# Reshaping a nanobody against a Flavobacteriales exonuclease domain-containing protein

One helical glutamate stands out at this site: in the starting complex, the nanobody meets it with an aromatic ring, a backbone hydrogen bond and arginine charges. It belongs to the target, an exonuclease domain-containing protein from Flavobacteriales.

Target sequence: MYDKNKIVILDLEATCWEQNSSYQRSLSEIIEIGVCVLDINTGGITQNEGILVKPFKSEVSAFCTELTTLTQEMLDTKGVTLSEACMILREEYKTETLVWASYGEYDKKMLENQCRKWSILYPMNDNHINVKKELSKISMKSMGMERALKYIGIKLDGTHHRGVDDARNIAKILYWLVNNSKSDVNTMINEK

Starting nanobody: QVQLVESGGGLVQPGGSLRLSCAASGFLFFFADMTWVRQAPGKGPEWIATIGRTGRTTYADSTKGRFTISRDNAKNTLYLQMTSLKPEDTALYYCARESRYSTGSMGFAYRGPGTQVTVSS

Folding the sequences together gives this model.
Amino acid sequence: MYDKNKIVILDLEATCWEQNSSYQRSLSEIIEIGVCVLDINTGGITQNEGILVKPFKSEVSAFCTELTTLTQEMLDTKGVTLSEACMILREEYKTETLVWASYGEYDKKMLENQCRKWSILYPMNDNHINVKKELSKISMKSMGMERALKYIGIKLDGTHHRGVDDARNIAKILYWLVNNSKSDVNTMINEK
Amino acid sequence: QVQLVESGGGLVQPGGSLRLSCAASGFLFFFADMTWVRQAPGKGPEWIATIGRTGRTTYADSTKGRFTISRDNAKNTLYLQMTSLKPEDTALYYCARESRYSTGSMGFAYRGPGTQVTVSS
Repeated sequence: MYDKNKIVILDLEATCWEQNSSYQRSLSEIIEIGVCVLDINTGGITQNEGILVKPFKSEVSAFCTELTTLTQEMLDTKGVTLSEACMILREEYKTETLVWASYGEYDKKMLENQCRKWSILYPMNDNHINVKKELSKISMKSMGMERALKYIGIKLDGTHHRGVDDARNIAKILYWLVNNSKSDVNTMINEK
Repeated sequence: QVQLVESGGGLVQPGGSLRLSCAASGFLFFFADMTWVRQAPGKGPEWIATIGRTGRTTYADSTKGRFTISRDNAKNTLYLQMTSLKPEDTALYYCARESRYSTGSMGFAYRGPGTQVTVSS
């Protein structure tokens, strides 16, 4: 049905503010889709990109820039629409057929909610791996991505809170899980 | 699979012209920023020109006014029109798709194998 050896890794960045009211959270929009493809047999990571996304209404605050390094100017000059980003995911990353993964459930929920809010066809299939949850089965504790890398003995590569770099680091964690977990990929899919 | 395949290189006399082509497949060409890079023997890679998805172009000073980058989205093809060629333009010329997060640096995601341009009398 799908290529068992390849998994798409996704990490989202979104507009955010220091004052995190429920109103401000409701305004949050995706500004980067970090993505890559992991070969689970070799550990090879390919197609590692940060798809910059121009928000519909939200703006990049100074706090958001400090956290993510993303600026409004970067998004205005290099950003695509969310609809176009979803087309890139479908066509270039085959996200309708390949198993995909993220670190936690937030990215899955955020993408679903943003696609619904803006009437955009959701690009990801149902076969999802929550890397954070799968790691917690081994570590016996829930860890953020940076602590997870330290736990497995891998140095953080690139800039944390850039989707392109975070996606690559999550792929390294997933590859470690494939080689150090009793679960295979099929048992990780949609694990509760 | 992303593929980039260059053609149109060859031997040309000083003052001459060449048109290089780069056939692209395996990605949404229309949405990509595309770049020409050259590498002379014993030297590092040199950025030549970038064309964005909207058609905006930028050029390196060394080739500005002599080289023109263009694209044909219907054919998934990138072009470099070279004129007033000089011996120092002798290099391997290759195209690249830029990383989506870069701003015109040499941080490209994919490159082709290149086509040789030799400017010699």

All structures and binding effects described here are computed predictions, with no laboratory measurement behind them. Residues are numbered sequentially along each chain, not by an antibody scheme.

The glutamate is target E92. From the binder's CDR1 loop, F27, L28 and F31 lie against the helical surface it shares with E84, M87, I88 and E91. R53 in CDR2 reaches target G79 and V80, while R97 and R100 in CDR3 form salt bridges to E92. Each variant is built from, and compared with, the best design so far, called the reference.

## Y101G

Under the Y101G variant, interaction with the target is predicted to be strongly favoured. The CDR3 tyrosine rests against target V164, whereas glycine uses its backbone to hydrogen-bond with target R162 and the backbone of G50. Removing the ring probably lets the loop approach the target's strand.

Binder S99 and Y110 also gain hydrogen bonds to target N48 and E49, respectively, while R53 loses its bond to G79. This variant becomes the reference.

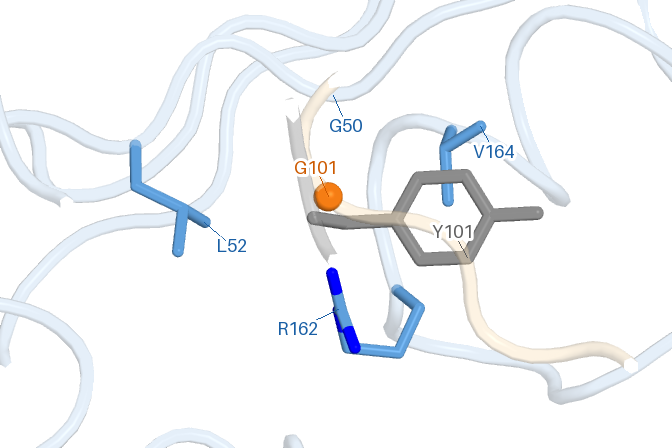
Y101G beside target G50, L52, R162 and V164, with the old side chain in gray, the new residue in orange and target residues in blue. The close-ups each come from a single predicted structure, whose polar contacts are dashed; the discussion ignores those that don't recur across predictions.

## F27S and L28N

Set against the reference, the F27S and L28N variant is predicted to bind far more weakly. F27 lies against target E92, and L28 nestles among M87, I88 and E91 while its backbone bonds to E92. Serine finds no lasting partner, and asparagine offers only a hydrogen bond to E91. Small polar groups seem a poor cover for this partly hydrophobic helix, though the replacements cannot be judged separately. Neither is kept.

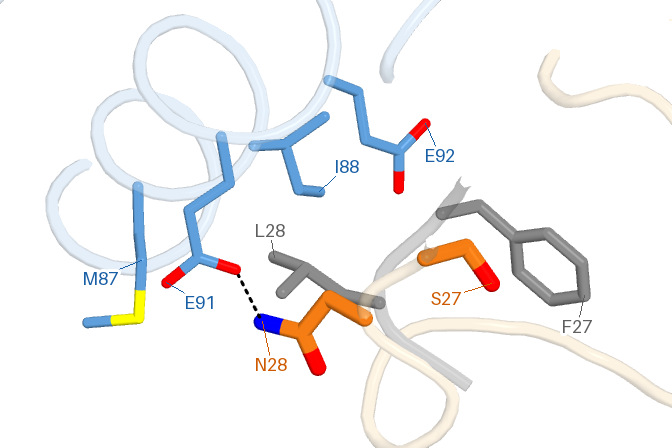
F27S and L28N with target M87, I88, E91 and E92.

## R97H and Y110N

Summed up briefly, the prediction for R97H with Y110N is much worse. In the reference, R97 forms salt bridges with target E49 and E92, and Y110 leans on E49 and hydrogen-bonds to it. The variant cannot be placed reliably, so its contacts are unknown. A shorter, mostly neutral histidine would plausibly struggle to span these acids, but losing the tyrosine may also matter. The reference stands.

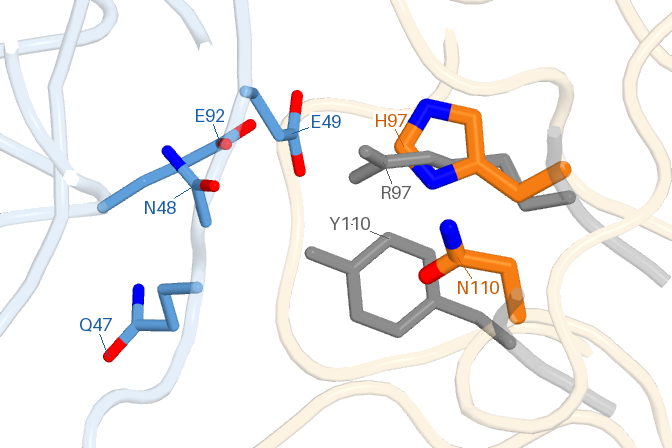
R97H and Y110N near target Q47, N48, E49 and E92.

## F31Y and S99T

In the F31Y and S99T variant, modelled recognition of the target is far poorer. F31 sits against target E84 and M87, and S99 bonds to the backbone of target N48. The replacements add only a hydroxyl and a methyl group, yet no dependable binding arrangement emerges, leaving no new contacts to explain the loss. Both are dropped.

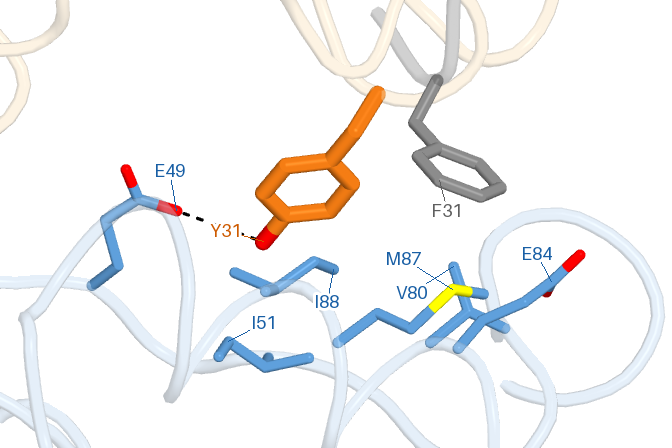
F31Y with target V80, E84, M87 and I88.

## G101I and T103P

Versus the reference, G101I with T103P is expected to bind far worse. I101 keeps the backbone bond to target G50, but presses against R162 without hydrogen-bonding to it. P103 gives up threonine's contact with target R162 and its hydrogen bond to D165.

Binder S99 and R100 also lose hydrogen bonds along target N48 to G50. A branched side chain, a rigid proline or both may distort CDR3, and neither is carried forward.

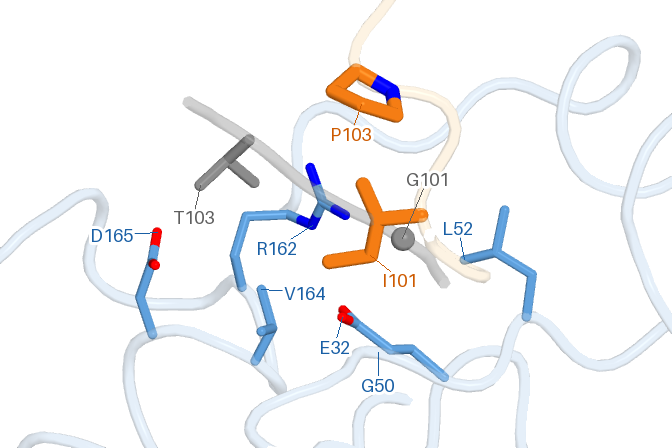
G101I and T103P among target G50, L52, R162, V164 and D165.

## R53H

Under the R53H variant, the computed interaction is favoured. In the reference, this CDR2 arginine forms a salt bridge with target E84. Histidine instead settles against K78 and V80 and hydrogen-bonds to the backbone of G79, suggesting that a compact ring suits this stretch of the target. The gain comes even though binder S99 and Y110 lose their bonds to target N48 and E49. H53 joins the reference.

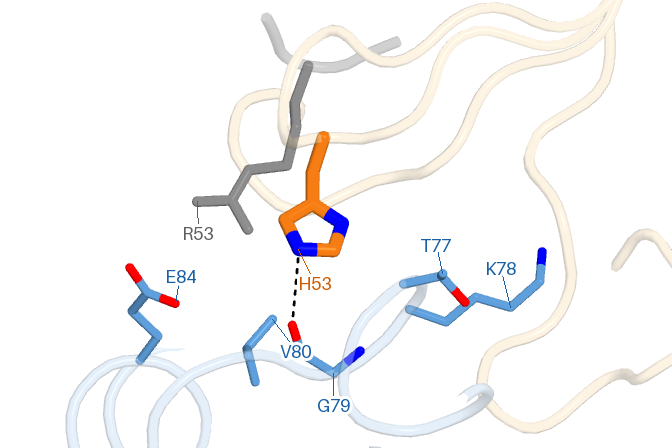
R53H beside target T77, K78, G79, V80 and E84.

## H53K and G101S

So, H53K with G101S versus the reference: the variant is predicted to bind much more weakly. Lysine only grazes target T77 to V80, where histidine is well seated. S101 touches target G50 but lacks glycine's hydrogen bonds.

Binder R100 loses its backbone bonds to target E49 and G50, and R97 its salt bridge to E92, although S99 gains a bond to K78. Even a small side chain at 101 may crowd the strand, but lysine could share the blame. The reference is unchanged.

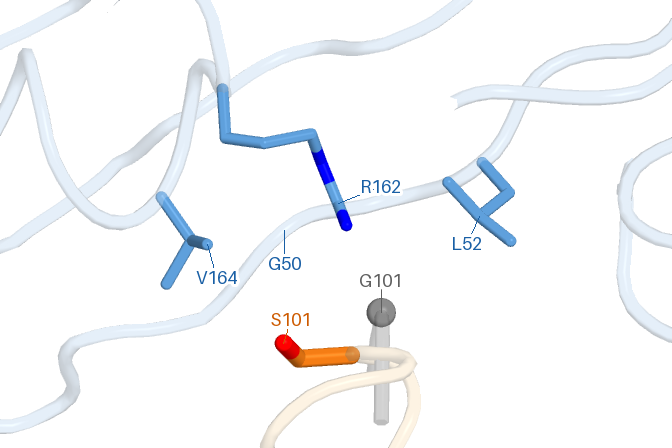
G101S with target G50, L52, R162 and V164.

## F31L

In a word, the prediction for F31L is better. Phenylalanine contacts target E84, M87 and I88. Leucine keeps E84 and I88, while its binder neighbour F30 takes up M87. The smaller hydrophobic side chain may let CDR1 distribute itself more comfortably over the helix. L31 is carried forward.

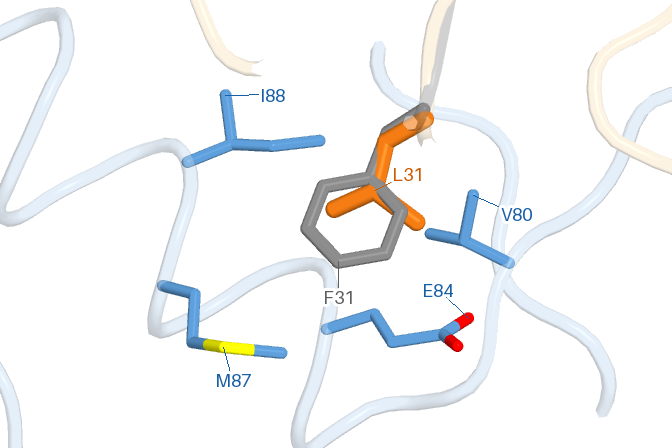
F31L against target V80, E84, M87 and I88.

## F30W

In the F30W variant, predicted recognition is essentially unchanged. Tryptophan preserves phenylalanine's contact with target M87 and extends to E84. The added contact brings no clear benefit, so the smaller ring appears sufficient. The reference keeps F30.

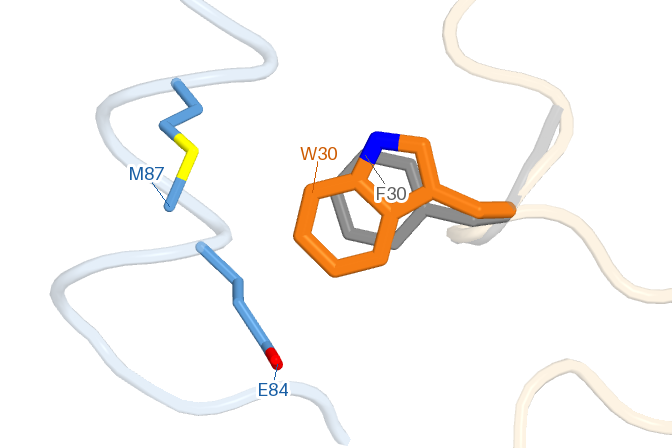
F30W next to target E84 and M87.

## S99R and G107D

Versus the reference, S99R with G107D binds better in the prediction. S99 only brushes target N48 and E49, whereas arginine hydrogen-bonds to the N48 backbone and lies along E49. Binder position 107 has no stable target contact as either glycine or aspartate. Arginine beside an acid is an appealing explanation, but a paired change cannot assign credit. Both replacements enter the reference.

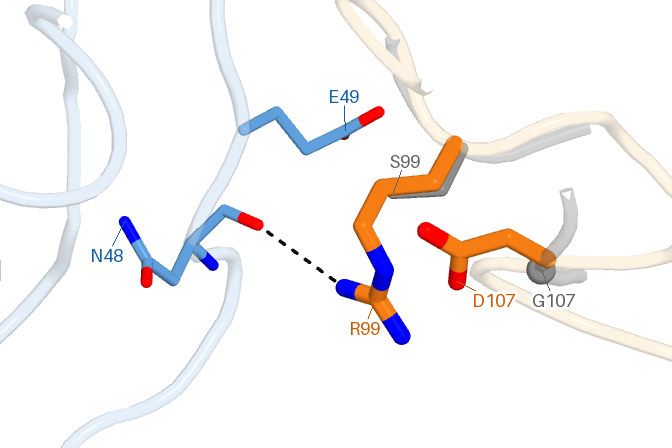
S99R and G107D with target N48 and E49.

## R56T and R99S

Under the R56T and R99S variant, interaction is expected to be largely unaffected. In CDR2, threonine loses arginine's faint contact with target T77. Serine at 99 gives up the bond to target N48 and the close contact with E49. Those interactions may matter less than they appear to, unless R56T offsets their loss. The reference retains both arginines.

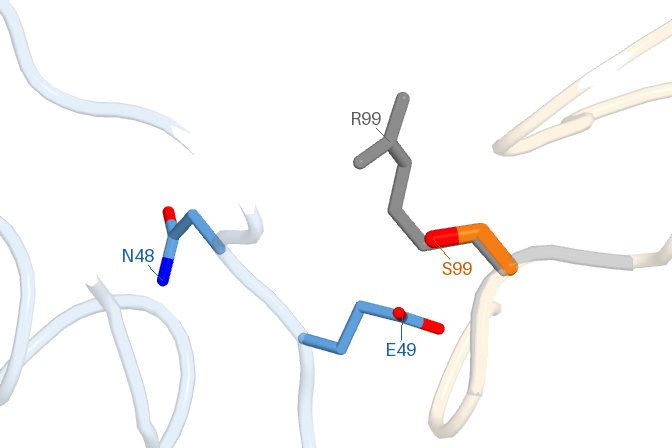
R99S beside target N48 and E49.

## T103V

Compared with the reference, the T103V variant is predicted to bind about the same. Valine has threonine's branched shape, with a methyl in place of the hydroxyl. In this background either residue merely skims target M74 and R162, so the hydroxyl probably contributes little. T103 stays.

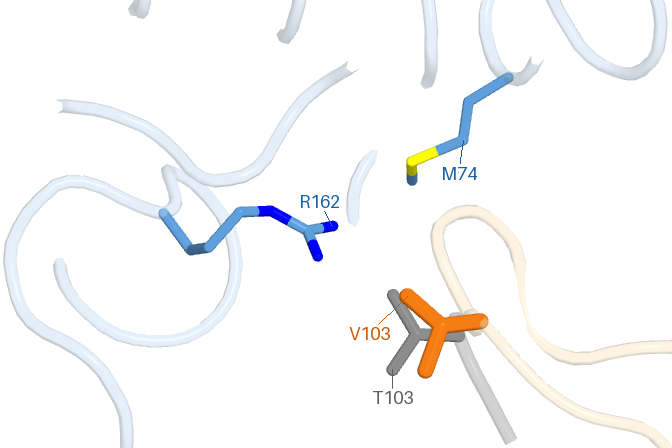
T103V near target M74 and R162.

## R56T

The word for R56T alone, as computed, is neutral. Only a glancing contact with target T77 disappears, and the reference keeps R56.

This makes it unlikely that R56T masks a cost of R99S in the earlier pair. The gain from S99R with G107D may therefore owe something to D107, although no target contact explains how.

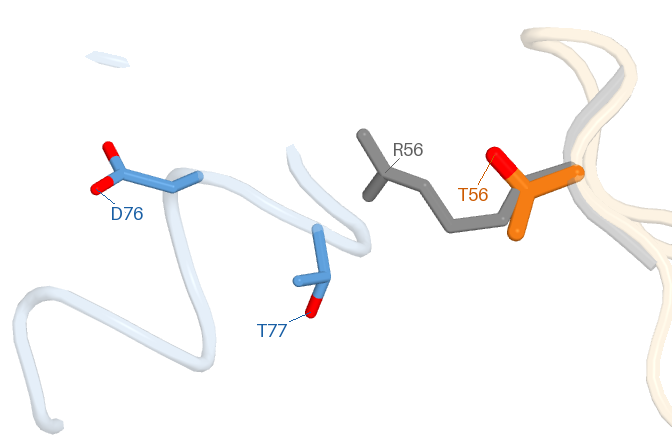
R56T with target D76 and T77.

## E98G

In the E98G variant, predicted recognition is much poorer. Binder E98 hardly reaches target E49, and glycine makes no persistent contact. Yet the nanobody shifts on the target, and its R99 no longer rests on E49. The glutamate may help hold CDR3 in shape, or glycine may make the loop too flexible here. A residue can evidently matter with little direct contact, and E98 is retained.

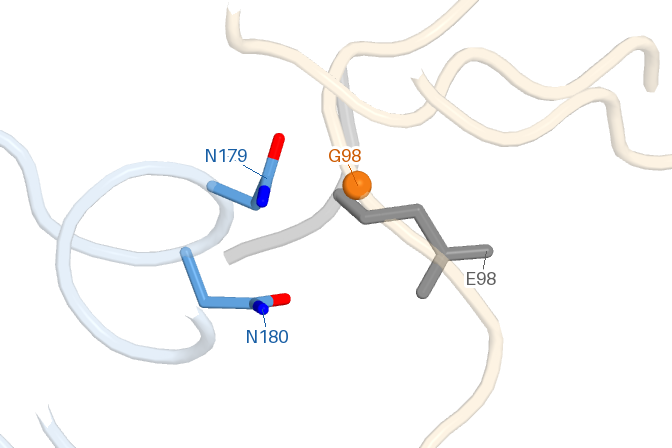
E98G with target N179 and N180, the old binder superimposed on the new pose.

## R100I

Versus the reference, R100I is modelled to bind worse. Isoleucine preserves the backbone hydrogen bonds to target E49 and G50 and still contacts I51. It loses arginine's reach to I88 and its salt bridges with E49 and E92. Length and positive charge both seem useful here, while the surviving backbone bonds may limit the damage. R100 stays.

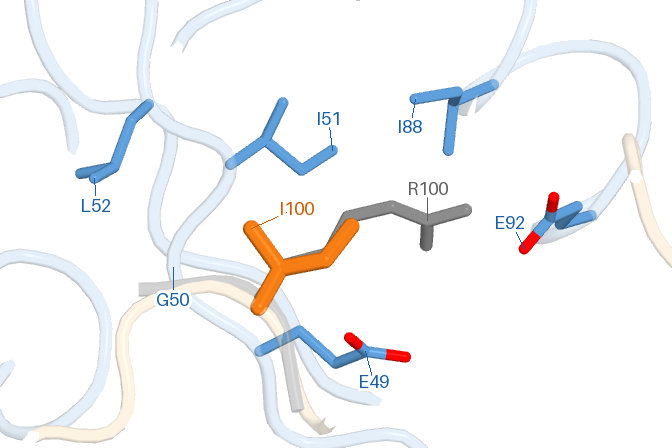
R100I among target E49, G50, I51, I88 and E92.

## L31K and R97N

Under the L31K and R97N variant, interaction is predicted to be strongly disfavoured. Lysine gains a salt bridge to target E84 but abandons leucine's contact with I88. Asparagine loses the R97 bridges to target E49 and E92. Binder R100 also loses its backbone bond to E49, while L28 gains contact with E92. The new charge pair apparently cannot repay these losses, and neither replacement is kept.

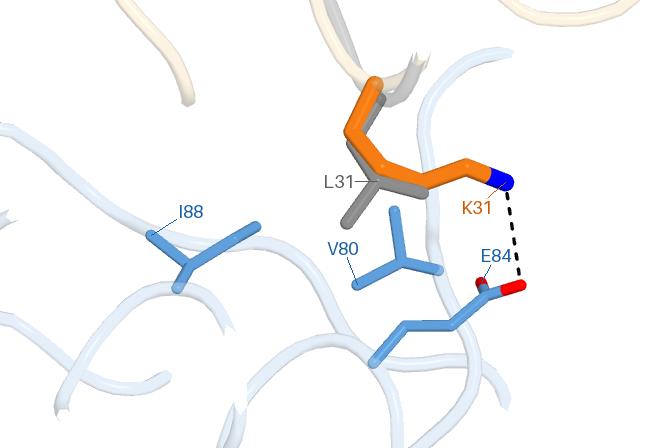
L31K beside target V80, E84 and I88.

## R56Y

So, R56Y versus the reference: they are expected to bind about equally. Arginine scarcely meets target T77, and tyrosine finds no regular partner. As with threonine, the result suggests a tolerant position at the rim of the interface. R56 remains.

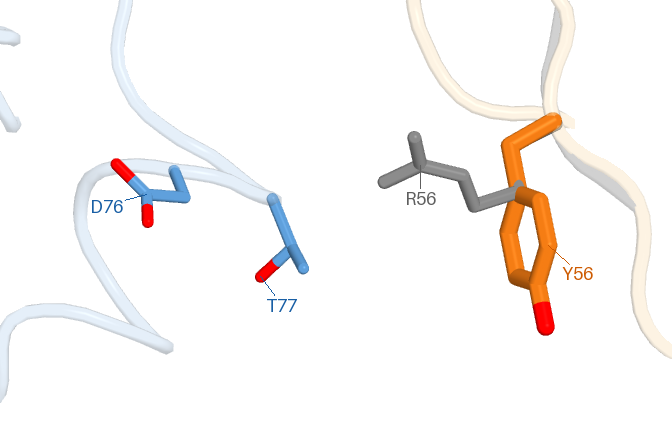
R56Y near target D76 and T77.

## The resulting design

The best design overall carries F31L, R53H, S99R, Y101G and G107D. It is predicted to bind far better than the start, with a confidently modelled interface.

Final nanobody: QVQLVESGGGLVQPGGSLRLSCAASGFLFFLADMTWVRQAPGKGPEWIATIGHTGRTTYADSTKGRFTISRDNAKNTLYLQMTSLKPEDTALYYCARERRGSTGSMDFAYRGPGTQVTVSS

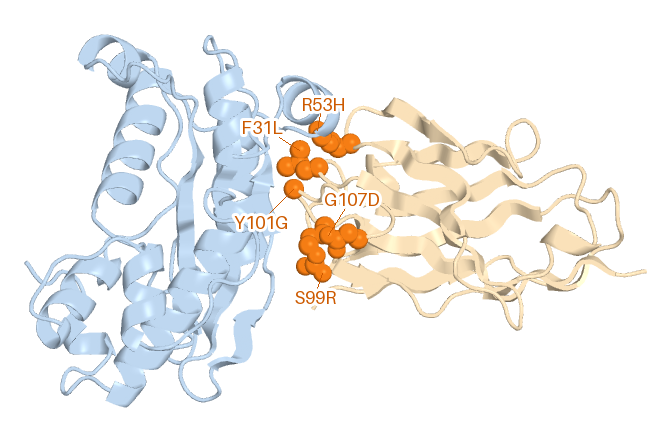
The whole final complex, with the target in pale blue, the binder in pale orange and side chains that differ from the start as orange spheres.

## What this target wants from a binder

The predictions favour a CDR3 whose backbone hydrogen-bonds to the target strand at E49 and G50. Glycine at binder position 101 suits this best among the residues tried. Arginines at 97 and 100 supply long, positive side chains for target E49 and E92, though only R100 is tested alone.

On the target helix around M87 and I88, the predictions favour hydrophobic binder residues: F27, L28, an aromatic ring at 30 and leucine at 31. In CDR2, they prefer histidine at 53 against target K78 to V80. Binder positions 56 and 99 look more forgiving, and 103 accepts valine.

They argue against glycine at binder position 98 and a bulky residue at 101. With less certainty, because the evidence comes from paired replacements, they also discourage polar residues in the hydrophobic patch of CDR1, a short neutral side chain at 97 and proline at 103.